The target is the bacterial large ribosomal subunit protein uL22, or possibly one domain of it.

Target sequence: MLSVARARFLRITPRKLRVVADLVRGRTVAQAIVILDHTPKHGSAVLKKILKSAQTSAQIKDPAAKPEELRIATLTVDGGPVLKRWMPRAHGRATPIIKRTAHAVVELEKESAPEPKARIAK

The binder is a 68-residue minibinder, and it begins as the running best.

Starting binder sequence: GHGNPGGPKDPEDEEDLNELEKAASKPPEELSEAAREAIILFLEAMIKEYDLSDEQIARARAAIARLQ

Folding the sequences together gives this model.
Amino acid sequence: MLSVARARFLRITPRKLRVVADLVRGRTVAQAIVILDHTPKHGSAVLKKILKSAQTSAQIKDPAAKPEELRIATLTVDGGPVLKRWMPRAHGRATPIIKRTAHAVVELEKESAPEPKARIAK
Amino acid sequence: GHGNPGGPKDPEDEEDLNELEKAASKPPEELSEAAREAIILFLEAMIKEYDLSDEQIARARAAIARLQ
């Protein structure tokens, strides 16, 4: 493990974040960013920020590390607390809105062996 | 792990589906093989893991078919 980054209280459901996480787990940071550019921004923006934070931490420890050489070794998604909101409506009504949150942890390793599997052709 | 059938729909799901439909309607030369596969895999996962309405599921399947 070269670096760890985590984010808590993300404004996205754990189910949605797990969908995005499953697409990028085990890939290099470079590959993951390409994939995230084509997924819905609610999950992709969150994961991009976490990945870039982990990449920065990894490059502090190994300045020669490139995104193509950093593999996502661990990407975990846990449920966070539920937030309750109210949306104002016409005629003085309000609609209850329930916002789920998620927590994520990313661990990067420097890739020194061939990728385990290429799921998406280049 | 799916929620109740016919329960309240998450408005963010509609936003996510709209973004994927927009991406799926790009010209083929604008979508790499990696992008196409990612969009398809995400749409398939939405059908399986999200609590989508029948209309949303039909839209997701149509987008997959358009990319395949």

Every structure here, and every verdict on whether a change strengthens, weakens or maintains binding, comes from computation, not from measurement.

Q: On the binder, Asp10, in the loop before helix 1, forms a salt bridge with the target's Lys16. Glu19, on helix 1, packs against Pro40 and hydrogen-bonds through its side chain to the backbone of Lys41. Tyr50, just after helix 2, lies on Lys16 and Val19. I only have budget for variants that improve binding. Does Asp10→Tyr with Glu19→Gln and Tyr50→Val qualify?

A: It doesn't; binding is predicted to go down, and the running best stays. The model can't place this candidate reliably, so its new contacts are unknown. One plausible factor is that Tyr10 has no negative charge to offer Lys16, but the three changes can't be separated.

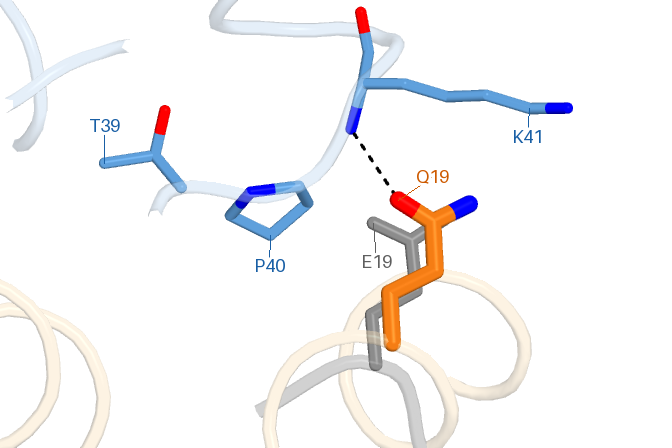
Close-up of Glu19→Gln, with the old side chain in gray, the new one in orange and the target's Thr39, Pro40 and Lys41 in blue. These views use one predicted model apiece and draw its polar contacts as dashes; the discussion ignores those that don't recur across predictions.

Q: Asp16, on the binder's helix 1, packs on the target's Pro40 and hydrogen-bonds to His42. Glu49, at the end of helix 2, packs on Val19 and hydrogen-bonds to Arg15 through its own backbone. Tyr50 still covers Lys16 and Val19. Is binding impaired by Asp16→Glu, Glu49→Asp and Tyr50→Phe together?

A: Yes, impaired, according to the prediction, so none of the three is kept. The placement is again too uncertain to read contacts from. Both acids keep their charge and change only in length, so side-chain reach may matter here, though the loss of tyrosine's hydroxyl is an equally open explanation.

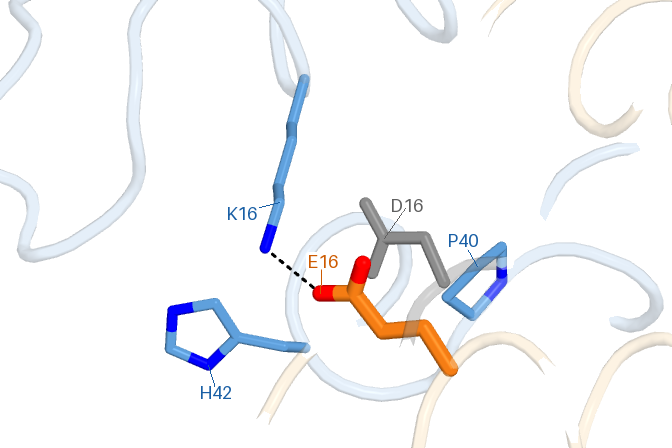
Close-up of Asp16→Glu with the target's Lys16, Pro40 and His42.

Q: Glu19 returns, with its packing on the target's Pro40 and its hydrogen bond to the backbone of Lys41. Glu33, on the binder's helix 2, has no lasting contact with the target. Does Glu19→Gln plus Glu33→Ala favour binding or disfavour it?

A: Neither, it seems; predicted binding is about level, and the running best is unchanged. Gln19 still packs on Pro40 but loses the hydrogen bond, while Ala33 touches nothing, as before. That bond probably contributes little, unless losing Glu33 quietly compensates.

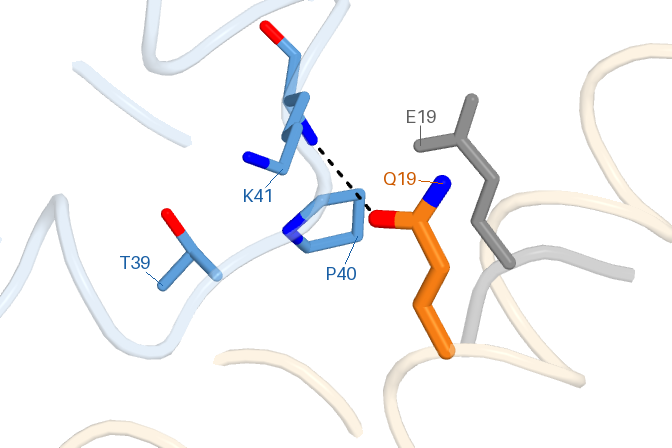
Close-up of Glu19→Gln with the target's Thr39, Pro40 and Lys41.

Q: Glu12, at the start of the binder's helix 1, forms salt bridges with the target's Lys16 and Lys99. Ile39, on helix 2, packs on His38. I'm curious, and would appreciate your insight, about whether Glu12→Arg with Ile39→Gln leaves the target bound more firmly than the running best does.

A: Yes, more firmly, by prediction, and both changes are carried forward. The binder settles in a slightly different position. Arg12 now packs on His42 and hydrogen-bonds to it, and Gln39 keeps its packing on His38 while its side chain hydrogen-bonds to that residue's backbone. Polar side chains probably suit the two histidines, enough to outweigh two lost salt bridges.

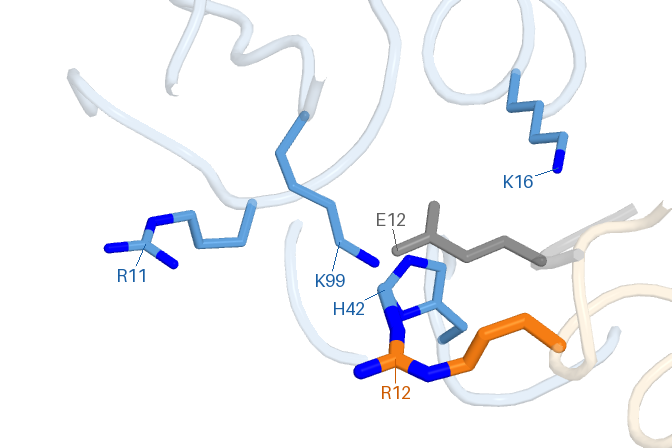
Close-up of Glu12→Arg with the target's Arg11, Lys16, His42 and Lys99.

Q: Asp10 holds its salt bridge with the target's Lys16, and Ala35, on the binder's helix 2, packs on His38. What happens to binding in the Asp10→Asn, Ala35→Phe variant?

A: It likely goes down, and by a wide margin, so both changes are dropped. No dependable placement emerges. Asn10 is neutral and can't form the salt bridge, and Phe35 is much larger than the alanine it replaces; either could be responsible.

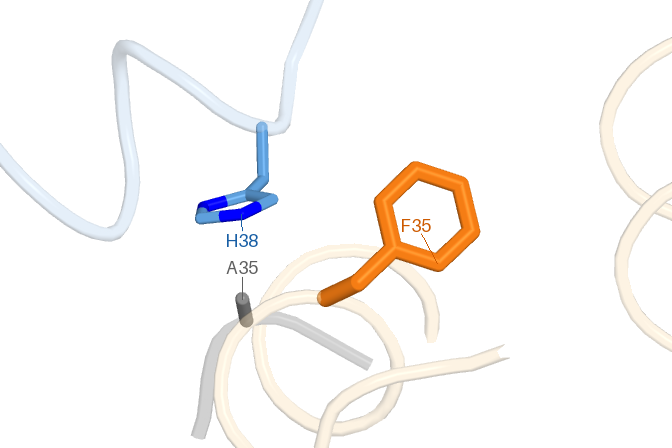
Close-up of Ala35→Phe with the target's His38.

Q: Asn4, in the binder's leading loop, only grazes the target's Ile98 and Arg100. Asp13, on helix 1, forms a salt bridge with Lys16, and Glu37, on helix 2, brushes Ile120. I only have budget for variants that improve binding. Does Asn4→Leu with Asp13→Thr and Glu37→Pro qualify?

A: It doesn't; binding is predicted to go down steeply, and the running best stands. The modelled complex is too uncertain to give contacts. Proline tends to break helices, and Thr13 has no charge for Lys16, so there are at least two likely causes.

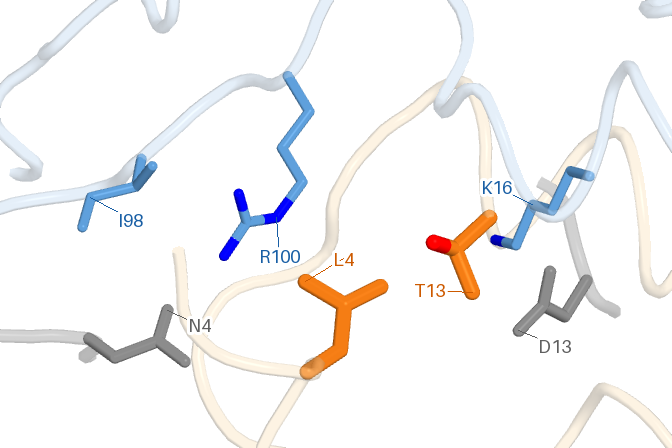
Close-up of Asn4→Leu and Asp13→Thr, the variant laid onto the earlier design's pose, with the target's Lys16, Ile98 and Arg100.

Q: Glu37 has only that glancing touch on the target's Ile120. Its neighbour Ala38, also on the binder's helix 2, lightly meets Leu23 and Ile35. Is binding impaired by Glu37→Arg with Ala38→Val?

A: Not at all; it's predicted to be greatly enhanced, and both changes join the running best. The binder shifts again. Val38 packs firmly on Ile35, while Arg37 makes no lasting contact. Phe42 gives up Val20, and Glu49 its packing on Arg15. The larger greasy side chain at 38 is the likelier help, though the pair was never split.

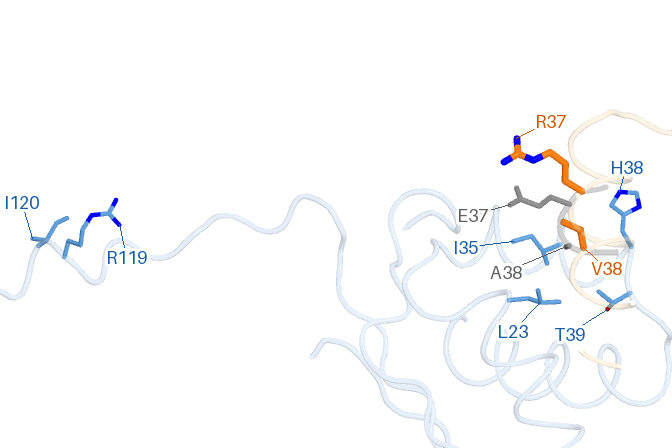
Close-up of Ala38→Val and Glu37→Arg with the target's Leu23, Ile35, His38, Thr39, Arg119 and Ile120.

Q: Ala34, on the binder's helix 2, has no lasting contact, while Gln39 packs on the target's His38 and hydrogen-bonds to its backbone. Does Ala34→Leu with Gln39→Arg favour binding or disfavour it?

A: Disfavours it, strongly, in the prediction, so neither change is kept. Leu34 does gain packing on Val34, His38 and Ile120, but Arg39 holds nothing. The binder moves, Asp10 trades Lys16 for Arg15, and Arg12 loses its contacts with Arg11 and His42. Arginine's size and charge may fit poorly beside His38.

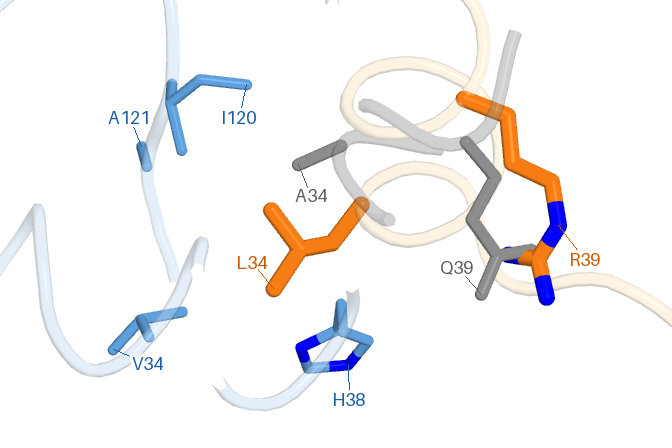
Close-up of Ala34→Leu and Gln39→Arg with the target's Val34, His38, Ile120 and Ala121.

Q: Arg12 packs on the target's His42, and its side chain hydrogen-bonds to the backbone of Arg11. Glu49 packs on Val19 and binds Arg15 through both a salt bridge and a backbone hydrogen bond. I'm curious, and would appreciate your insight, about whether Arg12→Leu with Glu49→Asn leaves the target bound more firmly than the running best does.

A: No, far less firmly, the prediction says, and the running best remains. The new contacts can't be trusted. Leu12 can't hydrogen-bond through its side chain and Asn49 can't form a salt bridge, so each change probably removes something useful.

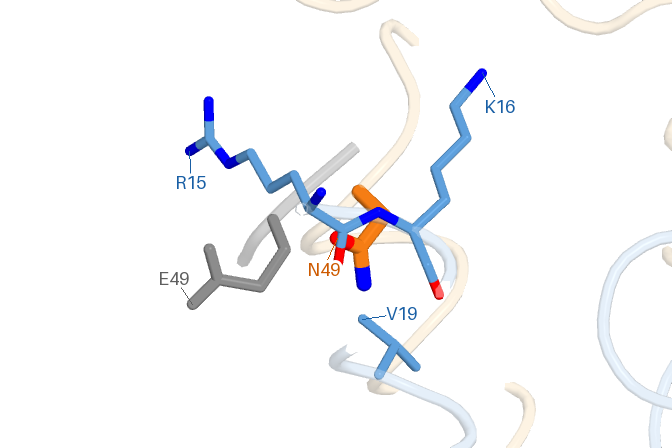
Close-up of Glu49→Asn, the variant laid onto the earlier design's pose, with the target's Arg15, Lys16 and Val19.

Q: Asp13 forms its salt bridge with the target's Lys16, Asp16 packs on Pro40, and Leu31, in the loop between the binder's first two helices, grazes His38. What happens to binding in the Asp13→Glu, Asp16→Ala, Leu31→Pro variant?

A: It likely goes down sharply, and nothing is carried forward. The model offers no clear placement. Glu13 keeps its charge, so the smaller, uncharged Ala16 or the stiff Pro31 looks more suspect, but that is only a guess.

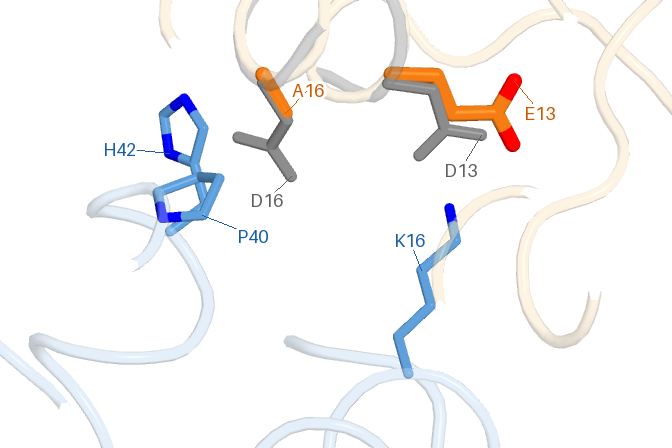
Close-up of Asp16→Ala and Asp13→Glu, the variant laid onto the earlier design's pose, with the target's Lys16, Pro40 and His42.

Q: Asp13 pairs with the target's Lys16, Leu31 brushes His38, and Tyr50 packs on Lys16 and Val19. I only have budget for variants that improve binding. Does Asp13→Glu with Leu31→Lys and Tyr50→Phe qualify?

A: It doesn't; binding is predicted to go down by a large margin, and the running best holds. Yet Glu13 keeps the salt bridge and Phe50 keeps both its partners. Lys31 loses His38, and as the binder shifts, Arg12 loses its hydrogen bond to Arg11 and Gln39 its packing on His38. These modest losses don't fully explain so large a drop.

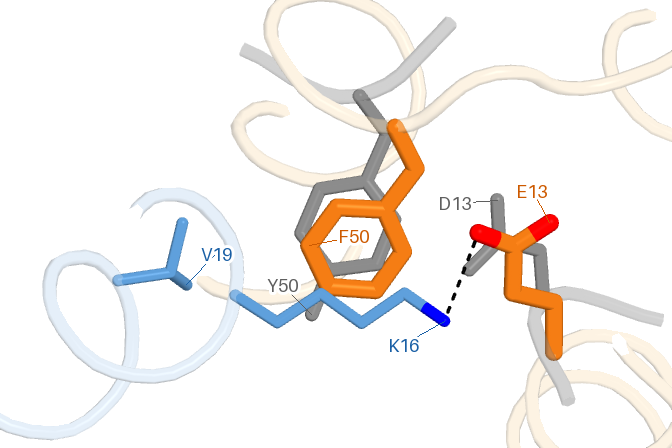
Close-up of Tyr50→Phe and Asp13→Glu with the target's Lys16 and Val19.

Q: Phe42, on the binder's helix 2, packs on the target's Val19, Thr39 and Pro40. Asp13 and Leu31 have the same partners as before, Lys16 and, faintly, His38. Is binding impaired by Asp13→Tyr, Leu31→Glu and Phe42→Gln?

A: Yes, badly impaired, by prediction, and all three are discarded. The contacts can't be read with confidence. Gln42 puts a polar group where an aromatic ring met a largely greasy patch, and Tyr13 lacks the charge for Lys16; both probably hurt.

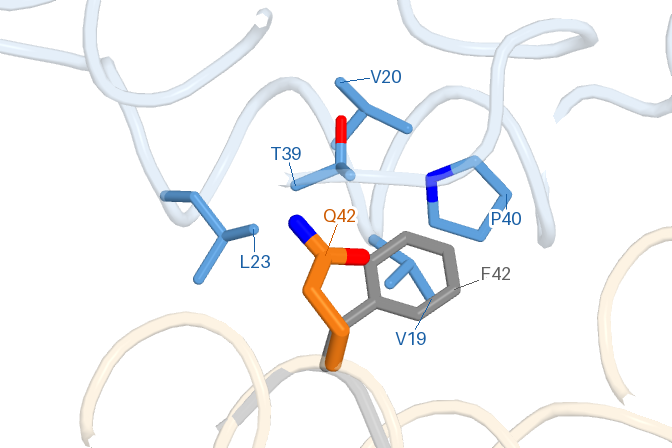
Close-up of Phe42→Gln, the variant laid onto the earlier design's pose, with the target's Val19, Val20, Leu23, Thr39 and Pro40.

Q: Ala35 packs on the target's His38, and Tyr50 on Lys16 and Val19. Does Ala35→His with Tyr50→Trp favour binding or disfavour it?

A: Disfavours it, by a large predicted margin, so the running best is kept. His35 still packs on His38, but Trp50 keeps only Lys16, and Gln39 loses its packing on His38. Asp16 and Phe42 even gain contacts. Bulk at 35 may crowd the spot, but the contacts don't account for the size of the fall.

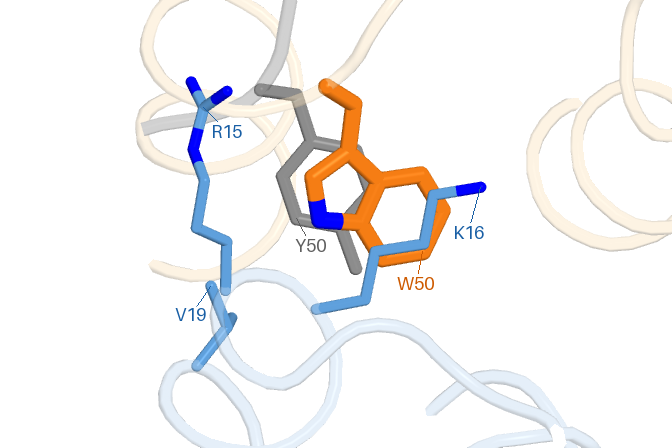
Close-up of Tyr50→Trp with the target's Arg15, Lys16 and Val19.

Q: Leu41, on the binder's helix 2, packs on the target's Leu23. Ala34, and Glu55 on helix 3, have no lasting contact. I'm curious, and would appreciate your insight, about whether Ala34→Leu, Leu41→Phe and Glu55→Ala leave the target bound more firmly than the running best does.

A: Yes, more firmly, by prediction, and all three changes are carried forward. Phe41 stays on Leu23, Leu34 lightly touches Val34, Ile120 and Ala121, and Ala55 remains out of contact. Asp16 now packs on His42, Val38 on His38 and Phe42 on Val20, though Gln39 loses its packing on His38. Added greasy surface at 34 and 41 is a reasonable explanation, with no way to divide the credit.

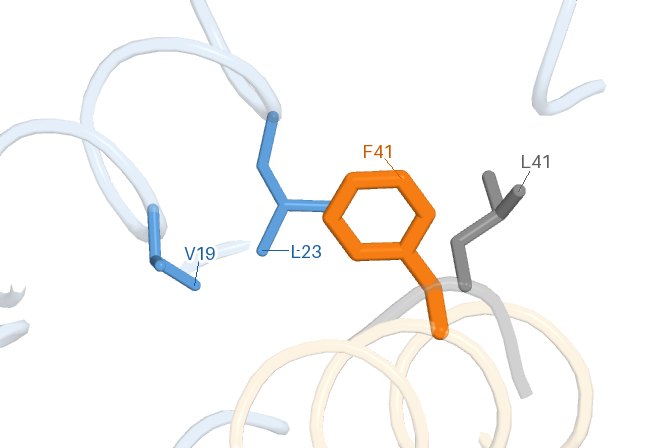
Close-up of Leu41→Phe with the target's Val19 and Leu23.

Q: Pro8, in the binder's leading loop, packs on the target's Met87, and Val38 packs on Ile35, His38 and Ile120. What happens to binding in the Pro8→Tyr, Val38→Ala variant?

A: It likely goes down, and the running best keeps both original residues. Tyr8 loses Met87, and Ala38 retains only Ile35. Leu31, Leu34 and Gln39 pick up packing nearby, apparently without making up the difference. The smaller side chain at 38 probably covers less of the greasy surface.

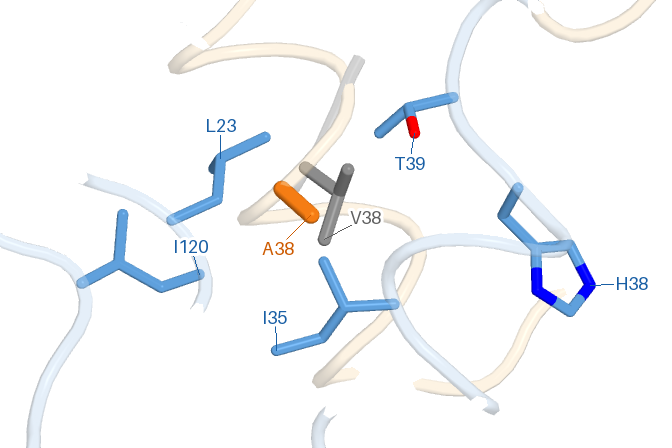
Close-up of Val38→Ala with the target's Leu23, Ile35, His38, Thr39 and Ile120.

Q: Phe41 packs on the target's Leu23, while Glu49 packs on Arg15 and Val19 and forms a salt bridge with Arg15. I only have budget for variants that improve binding. Does Phe41→Leu with Glu49→Asn qualify?

A: It doesn't; binding is predicted to go down, and neither change is kept. Leu41 still reaches Leu23. Asn49 keeps its packing and gains a backbone hydrogen bond to Arg15, but the salt bridge is gone, as expected for a neutral side chain. Glu15 and Asp16 also lose their contacts with His42.

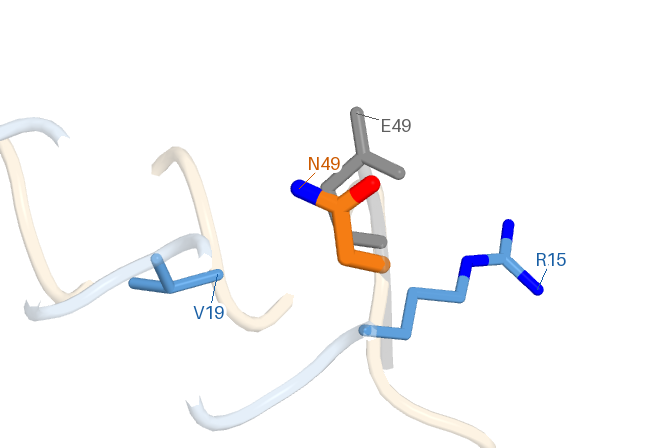
Close-up of Glu49→Asn with the target's Arg15 and Val19.

Q: Gln39 hydrogen-bonds through its side chain to the backbone of the target's His38, and Ala45, on the binder's helix 2, packs on Val19. Is binding impaired by Gln39→Asn with Ala45→Val?

A: Yes, severely, according to the prediction, so the running best is untouched. Asn39 only grazes His38, probably because its side chain is shorter. Val45 still packs on Val19, but Val38 loses Ile35 and Glu49 loses Val19.

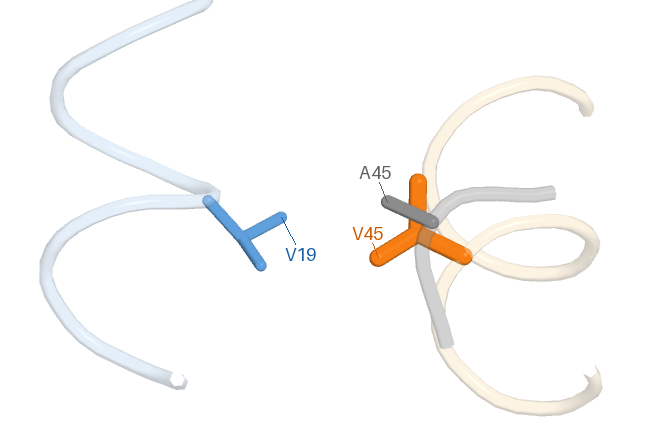
Close-up of Ala45→Val with the target's Val19.

Q: Phe41 packs on the target's Leu23 and Ala45 on Val19. Does Phe41→Arg with Ala45→Gly favour binding or disfavour it?

A: Neither, it seems; predicted binding is about the same, and the running best stays. Arg41 packs on Leu23 and Ile120 but sits near the like-charged Arg27. Gly45 barely meets Val19, while Leu34 gains His38 and Tyr50 gains Val19. Helix 1 loses some packing on Lys41 and His42. Gains and losses may simply cancel.

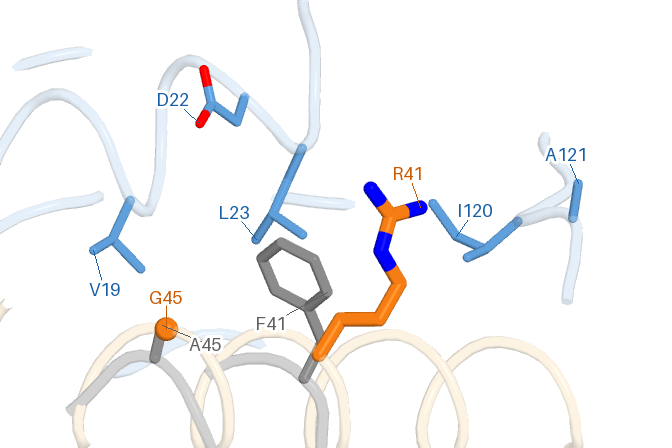
Close-up of Phe41→Arg and Ala45→Gly with the target's Val19, Asp22, Leu23, Ile120 and Ala121.

Q: Which design is the best overall?

A: It is the one carrying Glu12→Arg, Ala34→Leu, Glu37→Arg, Ala38→Val, Ile39→Gln, Leu41→Phe and Glu55→Ala, and it is predicted to bind far better than the starting design.

Final binder sequence: GHGNPGGPKDPRDEEDLNELEKAASKPPEELSELARRVQIFFLEAMIKEYDLSDAQIARARAAIARLQ

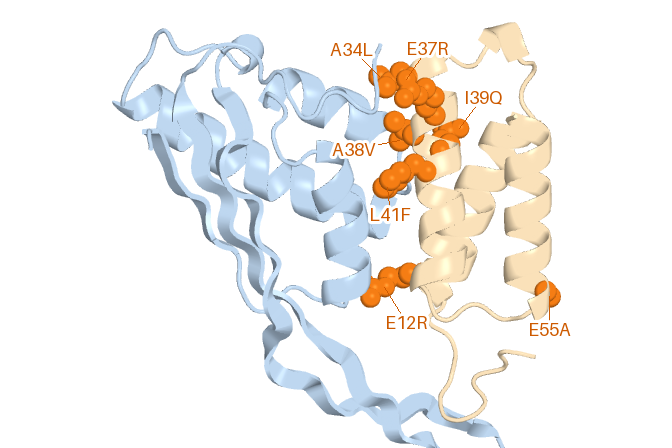
The whole final complex, target in pale blue and binder in pale orange, with the side chains that differ from the start as orange spheres.

Q: So what does this target want from a binder?

A: The predictions favor acids facing its basic patch: Asp10 and Asp13 toward Lys16, and Glu49 toward Arg15. Every variant that neutralized one of these fell, though always alongside other changes. Asp13→Glu kept its salt bridge in one model, so whether the shorter acid is truly better remains open.

Along helix 2, they favor greasy side chains against Val19, Leu23, Ile35 and Ile120. Valine at 38 has the steadiest support, rising when introduced and falling when removed, each time in company. Phe42 suits its patch better than glutamine appears to. Position 41 is tolerant, since leucine, phenylalanine and arginine all reach Leu23. Position 35 is best left small, as both larger replacements came with steep drops.

Near the histidines, Gln39 looks well matched to His38, while arginine and asparagine there both lost the hydrogen bond. Arg12 serves His42 or the backbone of Arg11. Glu19 seems replaceable by glutamine. Tyr50 is unresolved, because its replacements never came alone.

What to avoid, then, is neutralizing the acids that face Lys16 and Arg15, putting bulk at 35, and risking proline within helix 2.